The site on this bacterial DUF433 domain-containing protein poses a problem of mixed chemistry: leucine-rich helices lie beside loops bearing both charges, so a binder must cover nonpolar surface while accommodating polar groups. The binder here is a nanobody. All structures and binding effects are predicted by computation, and none is measured in the laboratory.

Target sequence: MARYLRAPKTSAQRLELGQYIVADPKICHGKPTFKGTRIMVWQILEELERGMLVDAIVQAWGGKVSRAAVAESMQLARLSLLDENGRLRHPEPTLAAA

Starting nanobody: QVQLVESGGGVVQAGGSLRLSCAASGSISSALYLAWYRQAPGNVRRLVAAIITLTRTINYEDSVRGRFTISRDNAENTVSLQMNSLKPEDTAIYYCNVTLFILALGSVRQSWGQGTQVTVSS

Predicted structure:
């Protein structure tokens, strides 16, 4: 089968990233979403950033994103931001551009 | 971008053991998903073992459960696959995969190694 001559993949399959969160290339271009929905983790993080209470977020999405799913989104963000010693993982963004 | 380099492949007799190592150019402690895949000739790349950070679970393909062990070493920035009781059907190119969440973009980024050959002779 000549089509298997190479094995190149950048992103090819659904990844289960947590209990509630997946990255499926067929859904929202592979951005993390909540299982069974097209609701992106980024949307929930943005709503939290704007000061929405967790229960208001749950209600706003008709219960499709549970309180536990919101918590998992925050865990994902924290893991990405801080290392195991509580230090930032990446160089600080350039804030002086403002 | 994290670069991944696999090592530890080779030729081994059936019943033998190998330890694959995947060295990362940067920190893997934030990785959401760390995995080994394999591709036998004429087949698609298939999952062998994965660590899911958020659930603290480890998944294995059924054919390797109890024989293979995936592990991570955040201090050394490595992902390893200990392969025991090797069988001829384990012969494949083994690929390391690490998936990070890019917080600023709200997206994931996968990194793949170039692969290391494992050949199990009878």
């Amino acid at each position: 089968m000549a089509r298997y001559l190479r094995a190149p993949k950048t992103s090819a399959q659904r990844l289960e990233l947590g209990q509630y969160i997946v990255a499926d290339p067929k859904i929202c271009h592979g951005k993390p979403t909540f299982k069974g929905t097209r609701i992106m983790v980024w949307q929930i993080l943005e709503e939290l950033e704007r000061g929405m209470l967790v229960d208001a977020i749950v209600q706003a999405w008709g219960g499709k994103v549970s309180r536990a799913a919101v918590a998992e989104s925050m865990q994902l963000a924290r893991l990405s931001l801080l290392d195991e010693n509580g230090r930032l993982r990446h160089p600080e963004p350039t804030l002086a551009a403002a | 971008q994290v670069q991944l380099v696999e090592s530890g492949g080779g030729v081994v007799q059936a019943g033998g053991s190998l330890r694959l190592s995947c060295a990362a150019s940067g920190s893997i402690s934030s990785a959401l998903y760390l995995a080994w895949y394999r591709q036998a000739p004429g087949n698609v790349r298939r999952l062998v073992a994965a660590i899911i950070t958020l659930t603290r679970t480890i998944n294995y393909e059924d054919s390797v459960r109890g024989r293979f062990t995936i592990s991570r070493d955040n201090a050394e920035n490595t992902v390893s696959l200990q392969m025991n009781s090797l069988k001829p059907e384990d012969t494949a190119i083994y690929y390391c995969n690490v998936t990070l969440f890019i917080l600023a973009l709200g997206s994931v980024r996968q990194s793949w190694g170039q692969g290391t050959q494992v050949t199990v002779s009878s």

Residues are numbered sequentially along each chain, not by an antibody scheme. Each substitution is made on the running best, initially the starting nanobody.

Changing I to N at position 52, in CDR2, gives an expected weaker binder. Isoleucine rests against target E16 and L17, whereas the asparagine design cannot be placed reliably. A polar amide may be a poor replacement for that hydrocarbon surface.

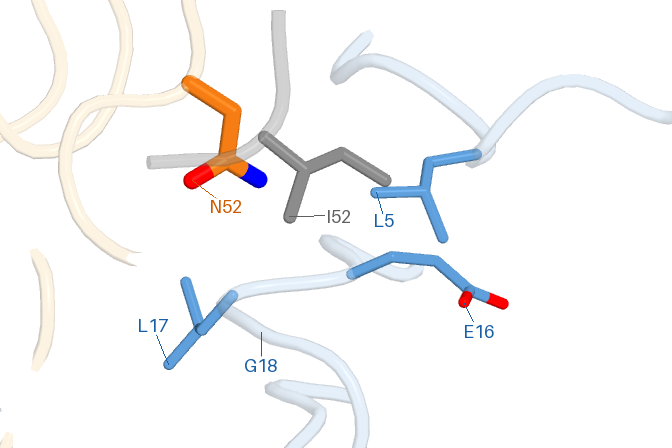
I to N at position 52, with the old side chain gray, the new one orange and target L5, E16, L17 and G18 blue. These views use one predicted model apiece and draw its polar contacts as dashes; the text follows the consensus of the predictions, so the two can differ.

With T to H at position 55, also in CDR2, the design is expected to be a much weaker binder. Threonine lies against target G18 and Q19. No dependable pose emerges with histidine, whose ring may be too bulky beside this loop.

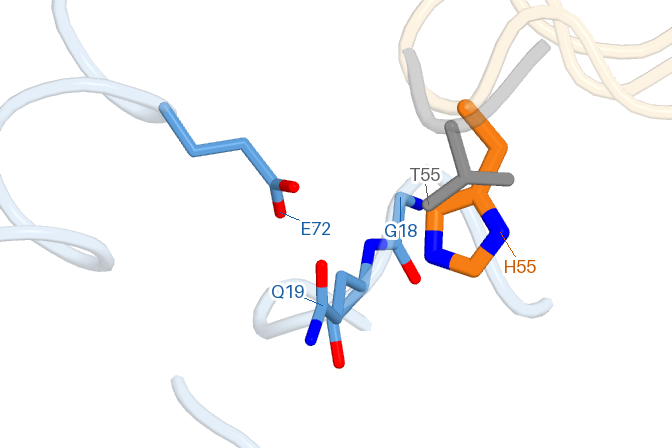
T to H at position 55, with target G18, Q19 and E72.

Substituting S to A at position 29, in CDR1, leaves predicted binding about the same. Serine hydrogen-bonds to target R89, including through the backbone, while alanine only grazes target L79 and R89. Those bonds appear to contribute little, perhaps because water competes for them.

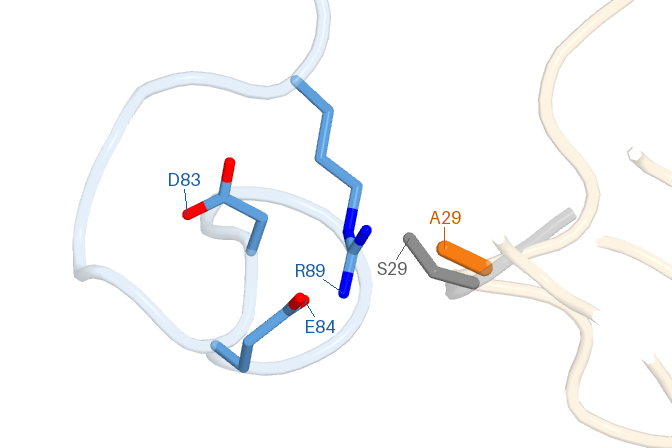
S to A at position 29, with target D83, E84 and R89.

A design with T to V at position 53, in CDR2, is expected to be a comparable binder. Contact with target L79 becomes marginal and the pose shifts. Binder Q1, L100 and F101 reach target T94, E92 and S80, respectively, while binder S29 loses a hydrogen bond to target R89. These changes may offset one another.

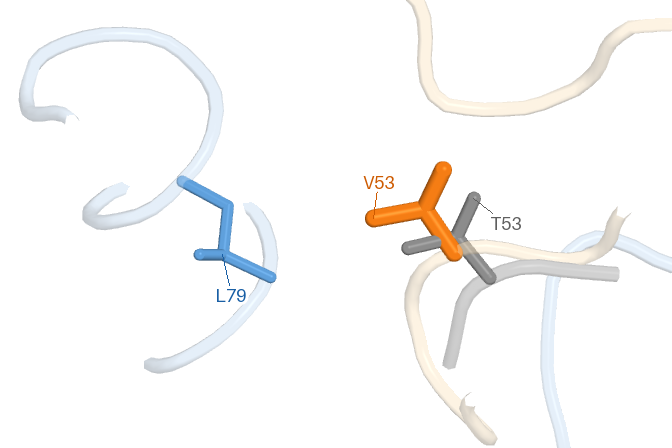
T to V at position 53, with target L79.

In CDR3, L to P at position 103 is expected to make a weaker binder. Leucine meets target A77 on a helix, but the proline design has no trustworthy placement. Proline shortens the nonpolar reach and restricts the backbone, and either could disturb the loop's fit.

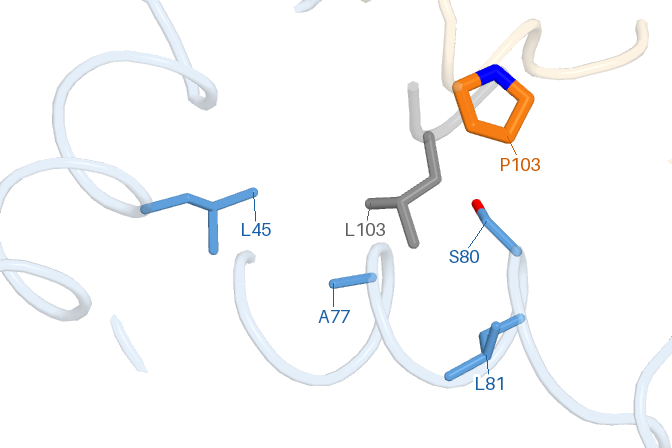
L to P at position 103, with target L45, A77, S80 and L81.

Predicted binding is essentially unchanged by F to H at position 101, in CDR3. Phenylalanine sits among target P32, L45 and L76, whereas histidine merely brushes target R89 in a shifted pose. Binder Q110 and W112 gain contacts around target A12 and Q13, which may compensate, although binder S29, L32 and T99 lose others.

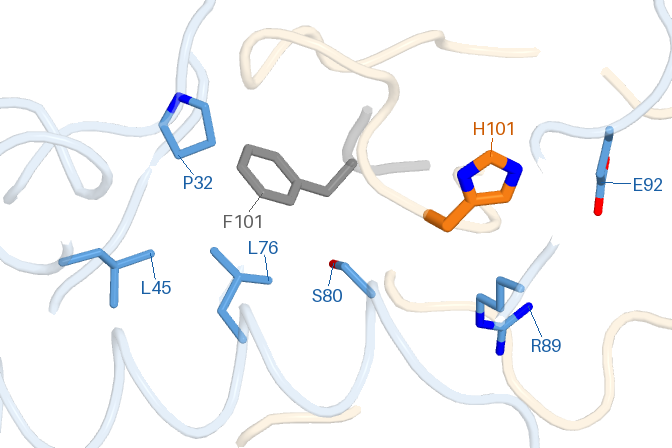
F to H at position 101, with target P32, L45, L76 and R89.

The CDR1 substitution S to Y at position 30 yields an expected weaker binder. Tyrosine keeps serine's contact with target R89 and adds target L79, which binder L32 now also touches. These added contacts do not explain the decline.

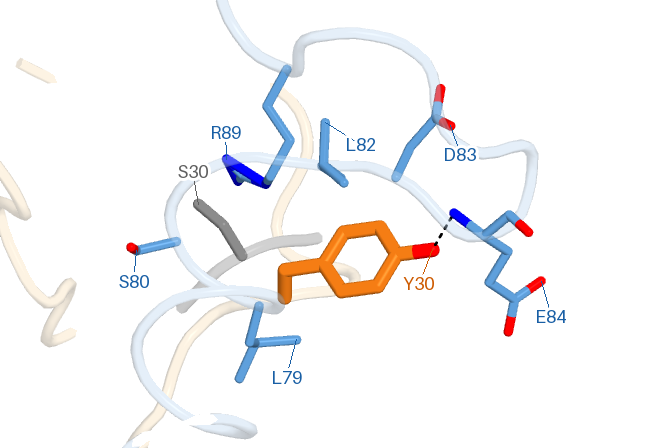
S to Y at position 30, with target L79, S80 and R89.

After S to G at position 29, the nanobody is expected to be a similar binder. Glycine retains the backbone hydrogen bond to target R89 and gives up the other. As with alanine, the serine hydroxyl seems dispensable.

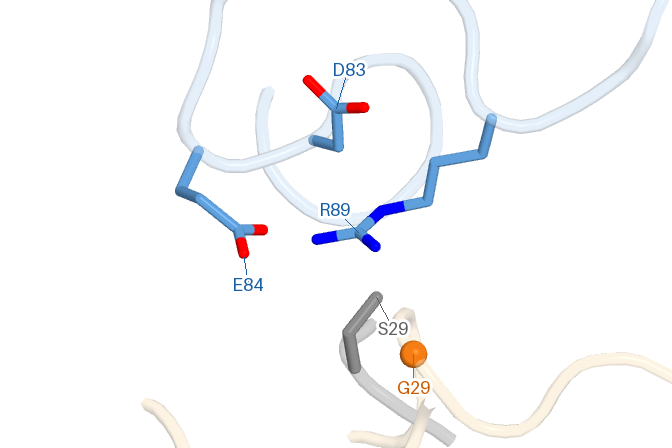
S to G at position 29, with target D83, E84 and R89.

A much weaker binder is expected from T to S at position 99, in CDR3. Threonine touches target L15, and the serine design cannot be positioned with confidence. Serine keeps the hydroxyl but lacks the methyl group, which may help cover that leucine or shape the loop.

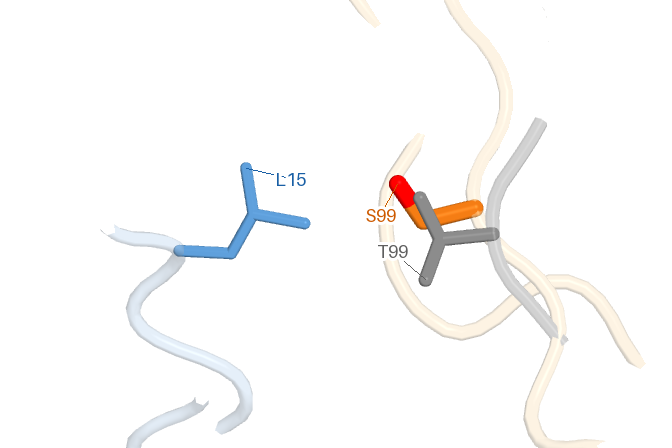
T to S at position 99, with target L15.

With L to K at position 100, in CDR3, the design is expected to be a much stronger binder and becomes the running best. Leucine has no consistent partner, whereas lysine lies along target E92 and forms a salt bridge with it. Binder I102 also meets target E92, binder L105 reaches target T94, and binder R109 hydrogen-bonds to the backbone of target P93. The charge pair plausibly draws the two loops together.

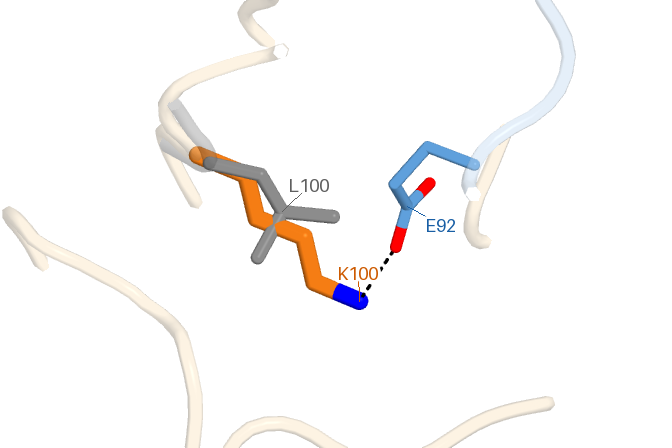
L to K at position 100, with target E92.

Changing K to H at position 100 gives an expected weaker binder than this new running best. The salt bridge to target E92 disappears, together with the contacts just gained by binder I102, L105 and R109. Histidine is shorter and mostly uncharged at neutral pH, suggesting that reach and positive charge matter here. Lysine is retained.

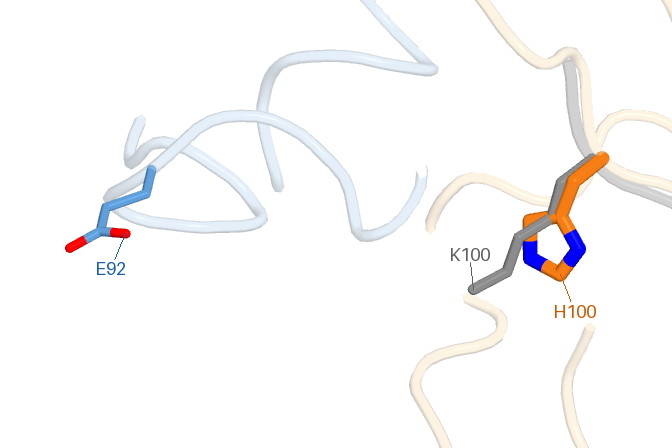
K to H at position 100, with target E92.

The substitution F to I at position 101 is expected to produce a much weaker binder. Isoleucine keeps target L76 and adds target S80, but loses target P32 and L45. The pose moves, separating binder I102 from target E92 and binder L103 from target A77, among other changes. A branched side chain may fit less well than the flat ring that phenylalanine and histidine each provide.

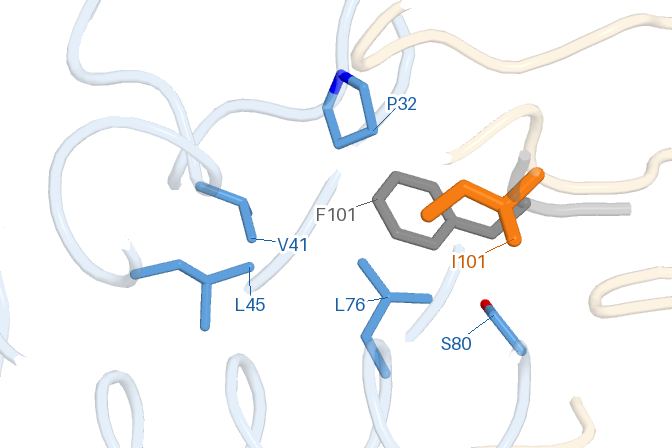
F to I at position 101, with target P32, L45, L76 and S80.

Made on the lysine-bearing design, T to V at position 53 again leaves predicted binding about level. Both similarly shaped side chains lean on target L79, so the hydroxyl appears unimportant. Threonine stays.

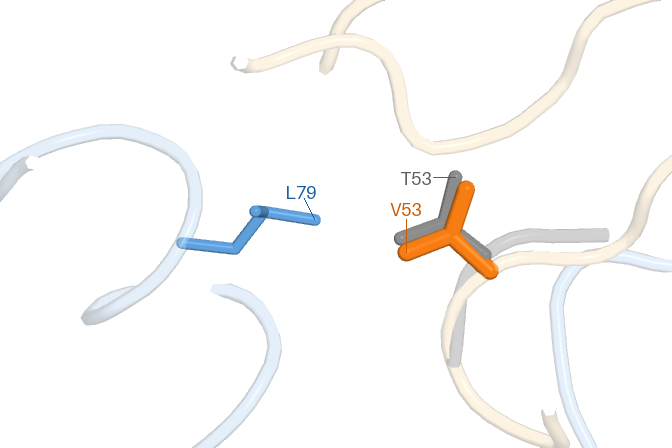
T to V at position 53, with target L79.

In CDR2, L to F at position 54 gives a design expected to be a much weaker binder. Leucine nestles among target G18, E72, Q75 and L76. Placement of the phenylalanine design is uncertain, possibly because the larger, rigid ring cannot fit between loop and helix.

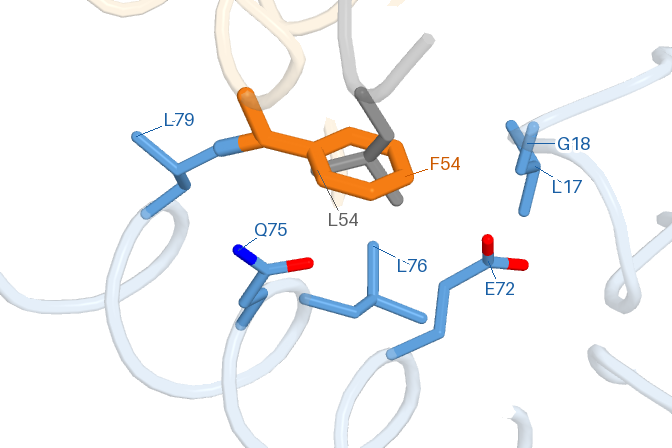
L to F at position 54, with target G18, E72, Q75 and L76.

For L to F at position 32, in CDR1, the expectation is a much weaker binder. Leucine spans target L17 and L76, while phenylalanine touches target L76 and L79 and loses L17. Both side chains are hydrophobic, so size or shape is the likely difficulty.

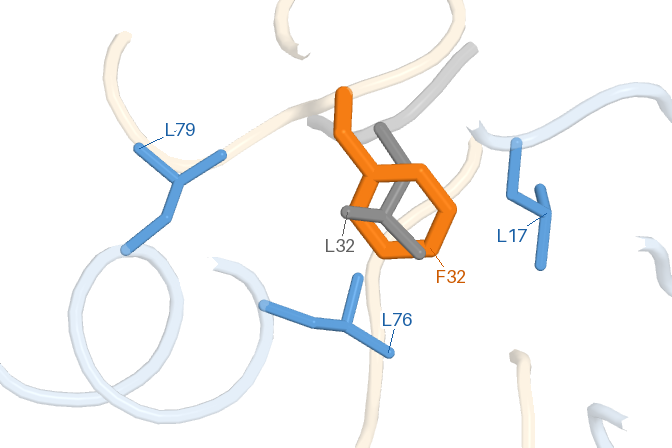
L to F at position 32, with target L17, L76 and L79.

Substituting L to V at position 32 gives an expected stronger binder, which becomes the running best. Valine keeps target L17 and L76 and adds L79. Binder framework residue R46 gains target A7, while binder L54 loses target G18. The compact side chain may settle among the target's leucines more readily than leucine or phenylalanine does.

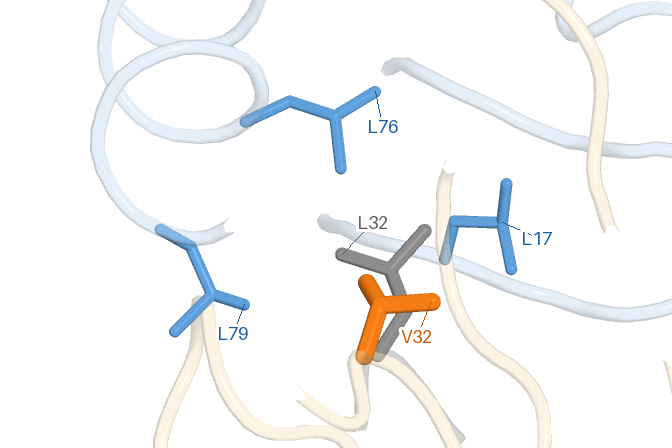
L to V at position 32, with target L17, L76 and L79.

On this background, F to I at position 101 is expected to make a weaker binder. Isoleucine keeps target L76 but trades target P32 for W42 and S80. Gains elsewhere, including a salt bridge from binder R109 to target E92, do not compensate, and binder R46 leaves target A7. Both isoleucine designs lose the contact with target P32, consistent with a ring fitting better here.

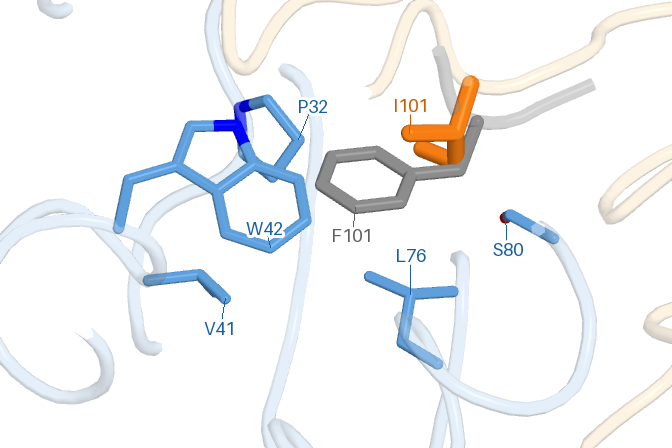
F to I at position 101, with target P32, W42, L76 and S80.

A design with F to D at position 101 is expected to be a much weaker binder. The nanobody adopts a different pose, in which aspartate meets target H90 instead of target P32 and L76. Burying a carboxylate against that nonpolar patch would probably be costly.

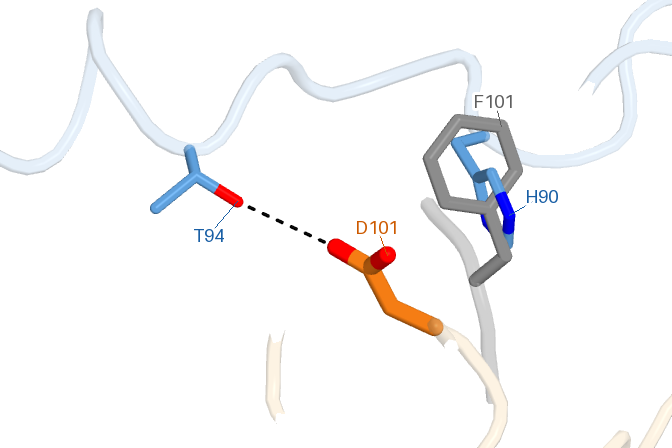
F to D at position 101, with the old binder laid onto the new pose and target H90 and T94 drawn.

Changing L to G at position 54 yields an expected weaker binder. A backbone hydrogen bond to target Q75 replaces leucine's packing against target E72, Q75 and L76, and binder V32 loses target L17 and L79. Together with the phenylalanine result, this suggests a space suited to a medium-sized side chain.

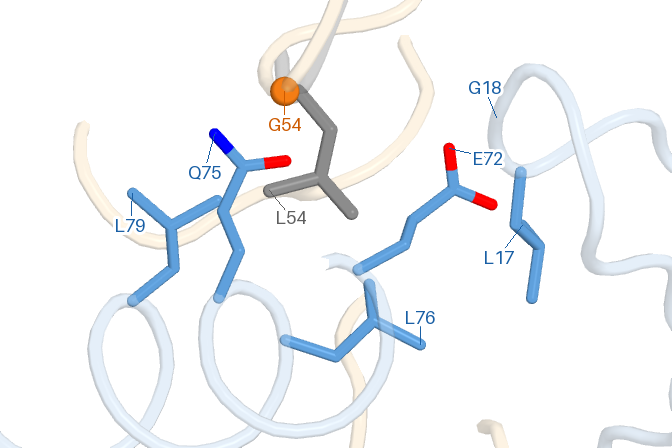
L to G at position 54, with target L17, E72, Q75, L76 and L79.

The overall best design carries L to K at position 100 and L to V at position 32. Its interface is confidently modelled, and it is expected to be a much stronger binder than the starting nanobody.

Final sequence: QVQLVESGGGVVQAGGSLRLSCAASGSISSAVYLAWYRQAPGNVRRLVAAIITLTRTINYEDSVRGRFTISRDNAENTVSLQMNSLKPEDTAIYYCNVTKFILALGSVRQSWGQGTQVTVSS

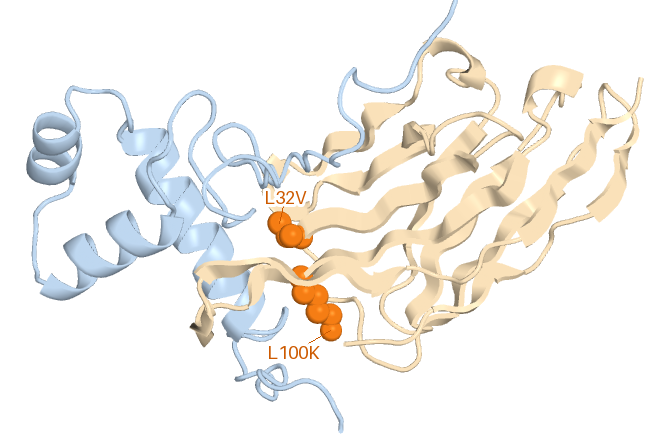
The final complex, with the target pale blue, the binder pale orange and the side chains that differ from the start as orange spheres.

Against this target, the predictions favor a well-placed positive charge combined with closely sized nonpolar side chains. Lysine at binder position 100 pairs with target E92, and compact valine at position 32 fits target L17, L76 and L79. Leucine is preferred at position 54 over a larger ring or no side chain. At position 101, phenylalanine covers target P32 and L76; histidine is comparable in the starting background, but isoleucine and aspartate are disfavored.

The predictions also favor keeping binder S30, I52, T55, T99 and L103, although each is compared with only one alternative. Positions 29 and 53 tolerate the small substitutions tried. The changes to avoid are added bulk at positions 30, 32, 54 and 55, loss of nonpolar surface at 52 and 99, proline at 103 and removal of the positive charge at 100.